# How a Nanobody Meets a Helical Surface of an RpiR-Type Domain

## The covered surface

The surface this binder covers is built mostly from helices. Along it, greasy side chains such as Ile4, Val9, Leu75 and Phe79 sit among polar and charged ones such as Gln5 and Glu8. It belongs to an HTH rpiR-type domain-containing protein from Thomasclavelia, a family whose helix-turn-helix domains typically bind DNA.

Target sequence: MLIIQKMEVIKLSSNEEIIKNFILENKEQLKNLTLKQIAAKIYVSPAALVVFAKKIGYSGWNQFKEDFILELQYLNSHFQQIDAILLLIARIIS

The binder is a nanobody, a single antibody domain that makes most of its contacts through three loops. Its residues are numbered sequentially along the chain, not by an antibody scheme.

Starting binder sequence: QVQLQESGGGLVQPGGSLRLSCAASGTLSNSYYLGWYRQAPGKERELVASILNSGETYYAESVEGRFTISRDNVKNTLYLQMNSLKPEDTAMYYCRDIVRNSWGQGTQVTVSS

Folding the sequences together gives this model.
Amino acid sequence: MLIIQKMEVIKLSSNEEIIKNFILENKEQLKNLTLKQIAAKIYVSPAALVVFAKKIGYSGWNQFKEDFILELQYLNSHFQQIDAILLLIARIIS
Amino acid sequence: QVQLQESGGGLVQPGGSLRLSCAASGTLSNSYYLGWYRQAPGKERELVASILNSGETYYAESVEGRFTISRDNVKNTLYLQMNSLKPEDTAMYYCRDIVRNSWGQGTQVTVSS
Repeated sequence: MLIIQKMEVIKLSSNEEIIKNFILENKEQLKNLTLKQIAAKIYVSPAALVVFAKKIGYSGWNQFKEDFILELQYLNSHFQQIDAILLLIARIIS
Repeated sequence: QVQLQESGGGLVQPGGSLRLSCAASGTLSNSYYLGWYRQAPGKERELVASILNSGETYYAESVEGRFTISRDNVKNTLYLQMNSLKPEDTAMYYCRDIVRNSWGQGTQVTVSS
């Protein structure tokens, strides 16, 4: 299951919904924002970001952020369906 | 750039059916994750159904078993088949390329006796 799917389907608290909506609206800028900067922008505690990341299945915010950015790069590559399948197979085999 | 055009909304009686379409142009043909959202008056927009390019689907609990999302990669069109419609389904319905965060303009669905 993709991270972006988990964020859309998992039941989230009010603070977690705020975090999710910010992440989805600011995907392009996410790599340039620290945990403290994000928390300040959306008026949640830094701890709330860590709780959110753990709910999605990560050990902490930094691991979540790194993997989500990689997922976005993969999904935004504009691969054709056939090319996307071949890349996915190559990742599993390697 | 992705351009999305919804159609198929309208007025229908409770228990009726509608099929929504979302025609895509530009690069949407390579989209990995597409969805239908709805927004009722005075409420927040909510995910109704979503589909991956693999065909894997998700449905909100409120519509499970009544709505079916599908995509036609040849026509580059996303569909939402809505059956057993209820007044609670009355909303503006939007299609979205979830990865690119691109939205259509919406199509109104009104379920009224």

In the starting model, the binder's first loop places Asn30 on the target's Phe79, Tyr32 on Leu75, and Tyr33 on Ile4 and Gln5. The second loop adds Leu52 on Gln5 and Tyr58 on Val9. The third adds Ile98 on Ile4 and Val99 on Leu75, while the framework's Tyr37 hydrogen-bonds to Glu8. Every structure and every binding outcome described here is computed, not measured. Each round starts from the baseline, the best design so far.

## First loop: facing Ile4, Leu75 and Phe79

The first round makes two mutations, tyrosine 32 to arginine and tyrosine 33 to phenylalanine. In the baseline, Tyr32 lies against the target's Leu75, and Tyr33 covers Ile4 and Gln5. Together, the two mutations are predicted to compromise affinity for the target, so the baseline stands. Neither new side chain settles into a dependable position in the model. A charged arginine probably suits greasy Leu75 less well than an aromatic ring does, but the pair cannot be separated.

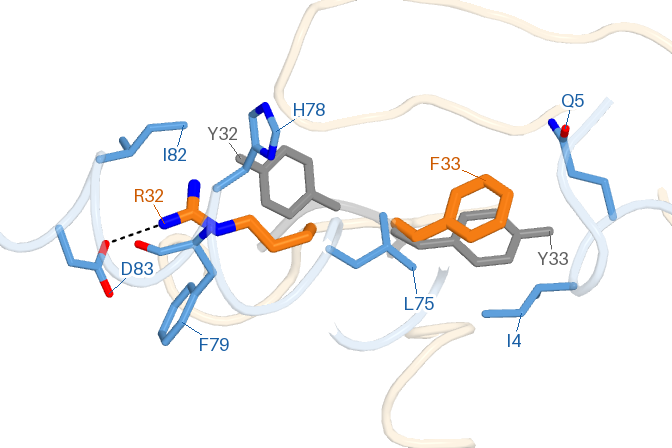
Tyrosine 32 to arginine and tyrosine 33 to phenylalanine near the target's Ile4, Gln5, Leu75 and Phe79, with the old side chains gray, the new ones orange and the target's residues blue. Dashes in these pictures mark polar contacts in a single prediction; the text counts only contacts that most of the models share.

Next comes threonine 27 to arginine, near the start of the same loop. Thr27 has no steady contact with the target. Owing to this mutation, the complex is expected to stay about as strong as before, and the baseline is kept. Arg27 has no reliable placement either. With no contact to lose, the position probably has little influence on binding.

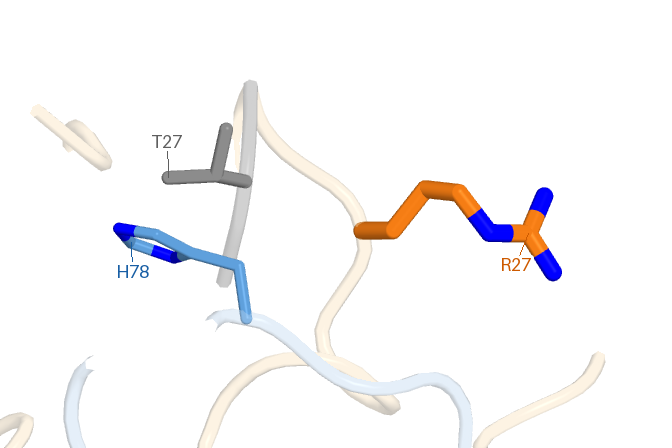
Threonine 27 to arginine near the target's His78, with the variant laid onto the earlier design's pose.

## Third loop: around Leu75 and Glu8

This round changes valine 99 to tyrosine. Val99 rests on the target's Leu75 and touches little else. Model output for the mutation: far better binding to the target, and Tyr99 enters the baseline. The pose shifts, and Tyr99 now reaches Ile4, Lys27, Leu72 and Leu75, with a hydrogen bond to Asn76 and another from its own backbone to Lys27. Nearby, Tyr32 gains contact with Asn76 and Leu52 with Leu2, while Ile98 leaves Ile4. The likely reason is size: a large aromatic ring covers more of this greasy patch than valine can.

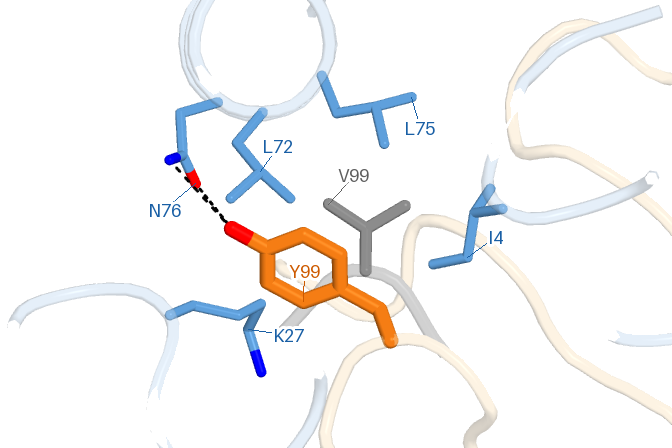
Valine 99 to tyrosine beside the target's Ile4, Lys27, Leu72, Leu75 and Asn76.

Two mutations follow together, tyrosine 32 to tryptophan and arginine 96 to phenylalanine. Tyr32 touches the target's Leu75, Asn76 and Phe79 and hydrogen-bonds to Asn76. Arg96 forms a salt bridge with Glu8, although it also sits near the like-charged Lys20. The predicted grip of this double variant loosens greatly, and the baseline is unchanged. Neither replacement has a trustworthy position. Phenylalanine carries no charge, so it cannot form the salt bridge with Glu8; how much tryptophan contributes is unknown.

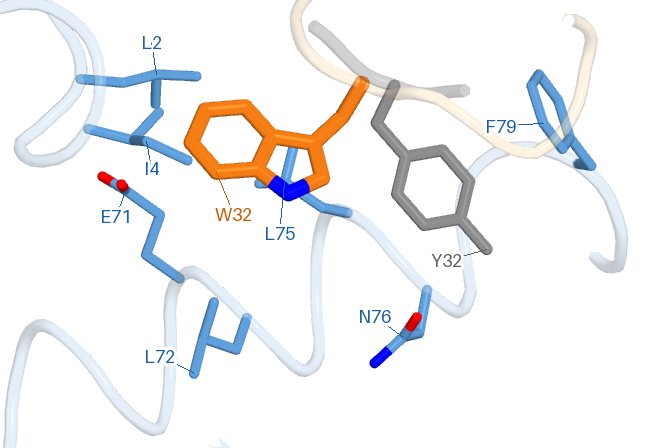
Tyrosine 32 to tryptophan near the target's Leu75, Asn76 and Phe79, with the variant laid onto the earlier design's pose.

Isoleucine 98 to methionine is a single mutation in the same loop. In the current baseline, Ile98 lies against the target's Glu8. Evaluated by the model, this binder is predicted to bind far more weakly than the baseline, which keeps its isoleucine. Met98 has no dependable pose. Both side chains are greasy and similar in size, so the contacts do not explain such a large loss.

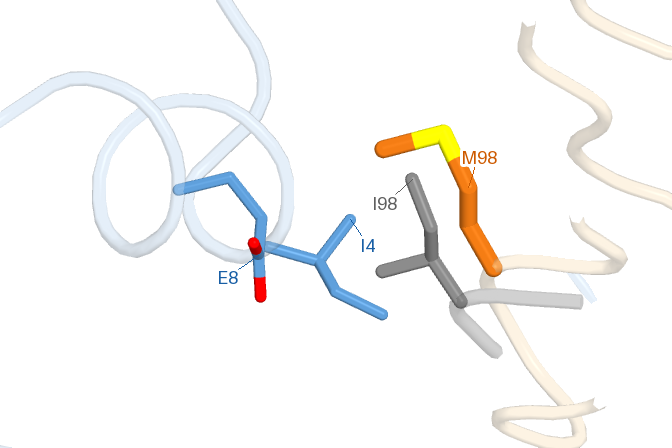
Isoleucine 98 to methionine beside the target's Ile4 and Glu8.

## Second loop: between Phe79 and Val9

Asparagine 53 to glutamine lengthens a polar side chain that rests on the target's Phe79. The mutation is predicted to spare affinity for the target, leaving the baseline as it was. Gln53 still rests on Phe79, though the binder's Tyr32 loses its contact with Asn76. The two side chains share the same amide chemistry, which probably explains the tolerance.

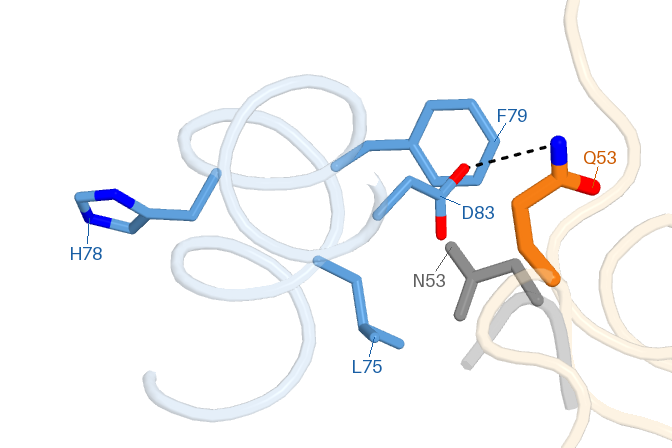
Asparagine 53 to glutamine near the target's Leu75, His78, Phe79 and Asp83.

The next round pairs tyrosine 33 to asparagine, in the first loop, with serine 54 to valine, in the second. Tyr33 covers the target's Ile4 and Gln5, while Ser54 has no steady contact. Owing to the pair, the complex is expected to weaken severely, and neither mutation is kept. Neither new side chain is placed with confidence. Asparagine is smaller and more polar than tyrosine, so it probably covers Ile4 poorly, but valine 54 may share the blame.

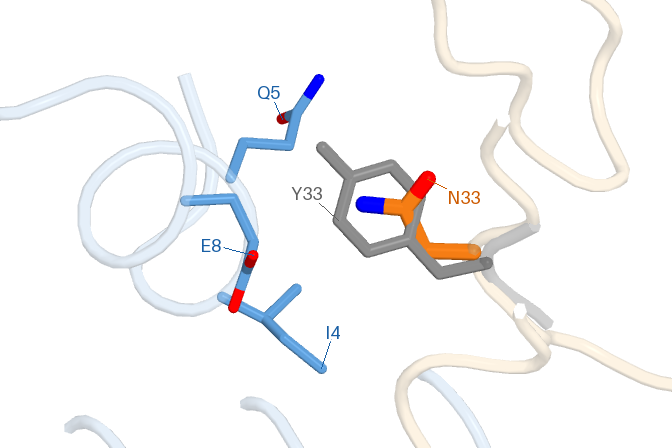
Tyrosine 33 to asparagine near the target's Ile4, Gln5 and Glu8, with the variant laid onto the earlier design's pose.

At the end of this stretch, tyrosine 58 to methionine replaces a ring that lies against the target's Val9. Model output for the mutation: essentially unaltered binding to the target, so the baseline keeps Tyr58. Met58 touches Gln5 instead of Val9, and the framework's Leu47 loses its contact with Glu8. An uncharged, fairly large side chain seems to be enough here.

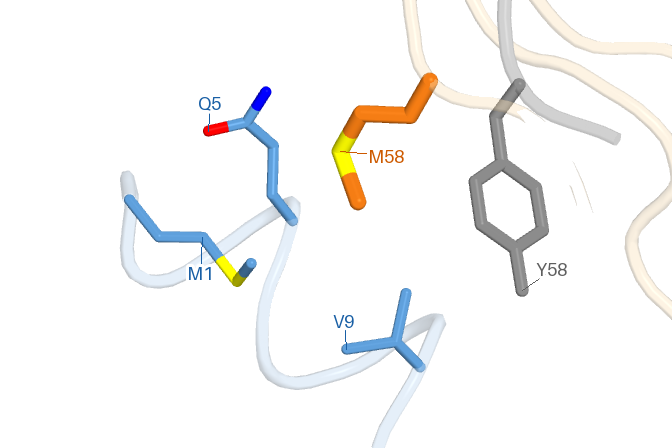
Tyrosine 58 to methionine near the target's Met1, Gln5 and Val9.

## First and third loops side by side

Both neighboring tyrosines change in this round, tyrosine 32 to tryptophan and tyrosine 33 to serine. Tyr32 touches the target's Leu75, Asn76 and Phe79, with a hydrogen bond to Asn76, and Tyr33 covers Ile4 and Gln5. The predicted grip on the target loosens greatly, and both tyrosines stay in the baseline. The model finds no clear position for either newcomer. Serine is too small to replace the cover tyrosine gives Ile4, a likely part of the loss, though the two effects are not isolated.

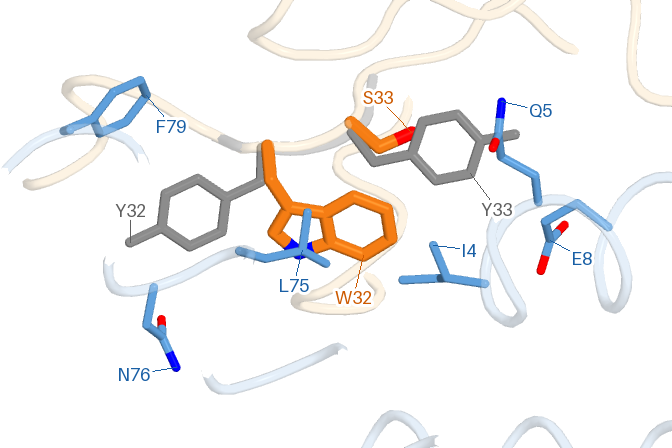
Tyrosine 32 to tryptophan and tyrosine 33 to serine near the target's Ile4, Gln5, Leu75, Asn76 and Phe79, with the variant laid onto the earlier design's pose.

Leucine 28 to phenylalanine is then combined with arginine 96 to lysine. Leu28 has no steady contact with the target, and Arg96 holds its salt bridge with Glu8 close to Lys20. Evaluated together, they give a binder predicted to bind more strongly than the baseline, so both are carried forward. Phe28 still makes no steady contact, and Lys96 keeps the salt bridge, as its positive charge allows. Elsewhere, Asn30 gains a hydrogen bond to Gln80, Asn53 gains one to Asp83, and Ser54 reaches Phe79. Which mutation brings the gain is unresolved.

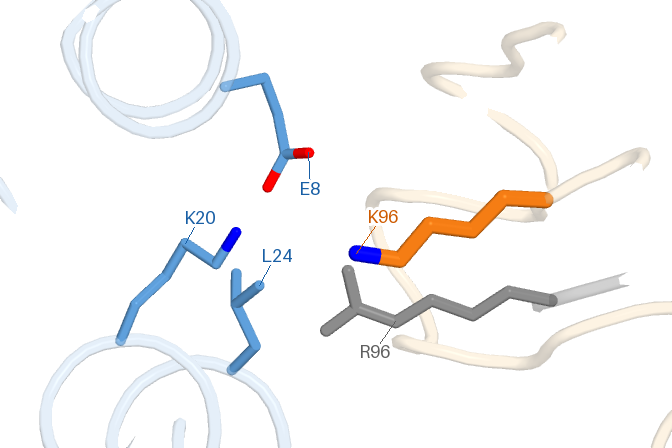
Arginine 96 to lysine beside the target's Glu8, Lys20 and Leu24.

Tyrosine 33 to valine now joins tyrosine 99 to arginine. Tyr33 touches the target's Ile4, Gln5 and Glu8; Tyr99 spans Ile4, Lys27, Leu72 and Leu75 and hydrogen-bonds to Asn76, while its backbone bonds to Lys27. The double mutation is predicted to compromise affinity severely, and the baseline is retained. Neither replacement has a reliable pose. Arginine brings a positive charge toward Lys27 and a greasy patch, a plausible cause, but valine 33 changes at the same time.

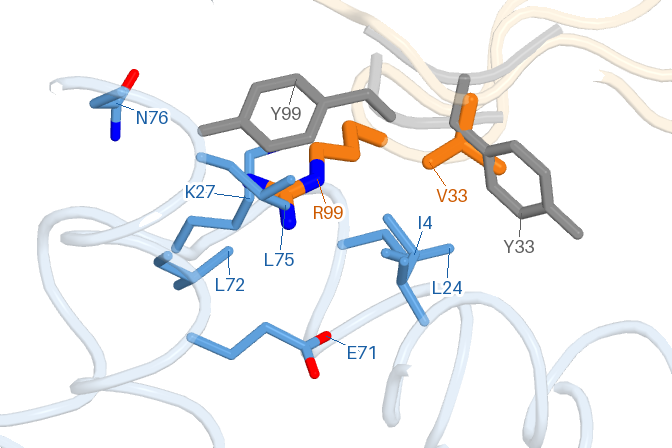
Tyrosine 99 to arginine and tyrosine 33 to valine near the target's Ile4, Lys27, Leu72, Leu75 and Asn76, with the variant laid onto the earlier design's pose.

## Across the three loops

Leucine 52 to tyrosine comes with tyrosine 99 to leucine. Leu52 rests on the target's Leu2 and Gln5, and Tyr99 makes the broad set of contacts just described. Owing to the pair, the complex is expected to weaken, and neither mutation is adopted. Tyr52 keeps its old contacts and adds a hydrogen bond to Gln5. Leu99 keeps the backbone bond to Lys27 but touches only Lys27 and Leu75, and as the pose shifts, Asn30 and Tyr32 lose their bonds to Gln80 and Asn76. The smaller, nonaromatic leucine probably covers too little.

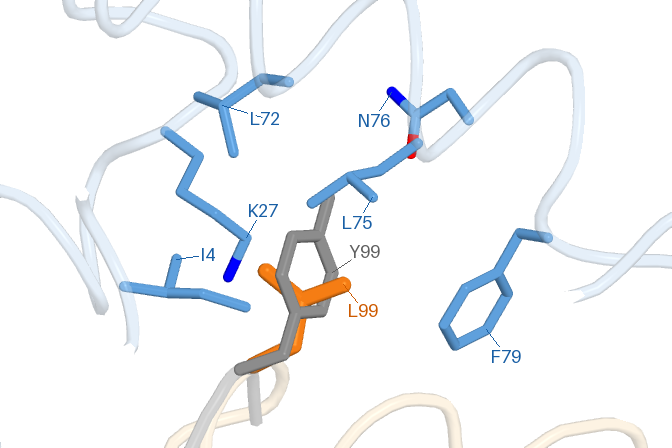
Tyrosine 99 to leucine near the target's Ile4, Lys27, Leu72, Leu75 and Asn76.

Two first-loop mutations come next, serine 29 to valine and tyrosine 32 to proline. Ser29 has no steady contact; Tyr32 touches the target's Leu75, Asn76, Phe79 and Gln80 and hydrogen-bonds to Asn76. Model output for the pair: improved binding to the target, and both become part of the baseline. Val29 now lies against Phe79, while Pro32 keeps Leu75 and Phe79 but gives up the bond to Asn76. Asn30 also rests on Phe79 and exchanges its bond to Gln80 for one to Asp83. Added greasy contact with Phe79 may help, though the pair is not separated.

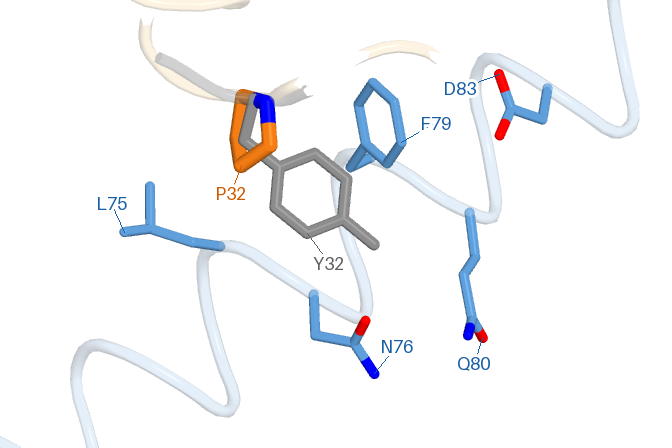
Tyrosine 32 to proline near the target's Leu75, Asn76, Phe79, Gln80 and Asp83.

Tyrosine 58 to lysine returns to the second loop, where Tyr58 rests on the target's Val9. The predicted grip of this variant loosens greatly, and Tyr58 remains in the baseline. Lys58 touches Met1 rather than Val9. A positive charge is probably a poor fit among greasy neighbors, whereas uncharged methionine is tolerated at the same position.

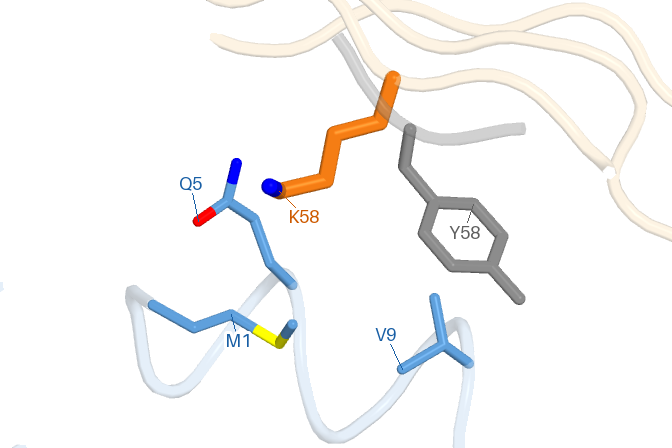
Tyrosine 58 to lysine near the target's Met1, Gln5 and Val9.

## Where Asn30 and Tyr99 hold the target

Asparagine 30 to serine is paired with tyrosine 99 to valine. Asn30 rests on the target's Phe79 and hydrogen-bonds to Asp83; Tyr99 touches Ile4, Lys27 and Leu75, with its backbone bonded to Lys27. Evaluated together, they give a binder predicted to bind far more weakly than the baseline, which is left alone. Ser30 only grazes Phe79. Val99 keeps Ile4 and the backbone bond but loses its contacts with Lys27 and Leu75, while Ile98 gains Ile4. Valine's smaller size is a likely factor, since the reverse change at 99 helped on its own.

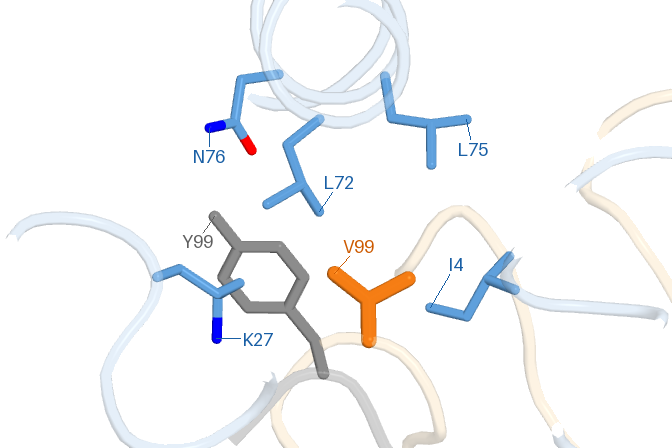
Tyrosine 99 to valine near the target's Ile4, Lys27, Leu72, Leu75 and Asn76.

Asparagine 30 to leucine tests the first of those positions alone, with the same starting contacts to Phe79 and Asp83. The mutation is predicted to spare affinity for the target, and the baseline keeps Asn30. Leu30 has only slight contact with Phe79, and being greasy it cannot replace the side chain's bond to Asp83. Those contacts therefore seem dispensable.

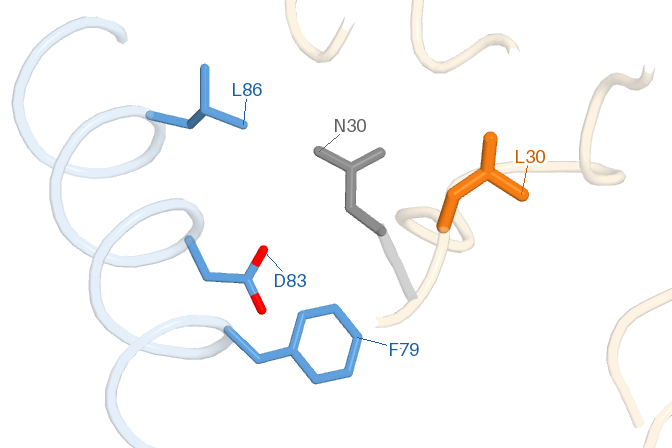
Asparagine 30 to leucine near the target's Phe79, Asp83 and Leu86.

## The complete interface

The overall best design is the baseline that carries Phe28, Val29, Pro32, Lys96 and Tyr99. It is predicted to bind far better than the starting binder, with moderate confidence in its modelled interface.

Best binder sequence: QVQLQESGGGLVQPGGSLRLSCAASGTFVNSPYLGWYRQAPGKERELVASILNSGETYYAESVEGRFTISRDNVKNTLYLQMNSLKPEDTAMYYCKDIYRNSWGQGTQVTVSS

Besides the contacts already described, the model shows the binder's Glu44 in a salt bridge with the target's Lys11, Glu56 hydrogen-bonded to Gln5, and Asn101 bonded to Asn21 and Glu25 while resting on Leu24. None of these three binder residues was varied.

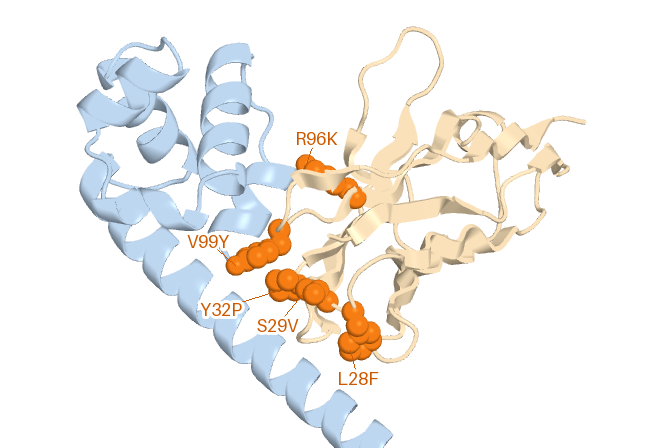
The whole final complex, with the target pale blue, the binder pale orange and the side chains that differ from the start shown as orange spheres.

## What this target wants from a binder

The predictions favor a large aromatic side chain at position 99, against Ile4, Lys27 and Leu75. Tyrosine clearly beats valine there, and the rounds with leucine or arginine point the same way, though each includes a second mutation. Tyrosine is also the safest choice at 33, over Ile4 and Gln5: every round that replaces it fares worse, but never as a lone change.

Position 98 favors isoleucine over methionine, for reasons the contacts leave open. Position 58, near Val9, accepts tyrosine or methionine but not lysine. At 96, a positive charge facing Glu8 looks valuable; arginine and lysine both supply it, while the uncharged phenylalanine appears only in a weakened pair.

Near Phe79, valine 29 and proline 32 work as a pair, whereas arginine or tryptophan at 32 appears only in weakened combinations. Positions 27, 30 and 53 tolerate the single changes tried, so they offer room for variation. The separate effects of phenylalanine 28, tyrosine 52 and valine 54 remain unknown. Above all, the predictions advise against shrinking the side chain at 99 or placing a positive charge at 58.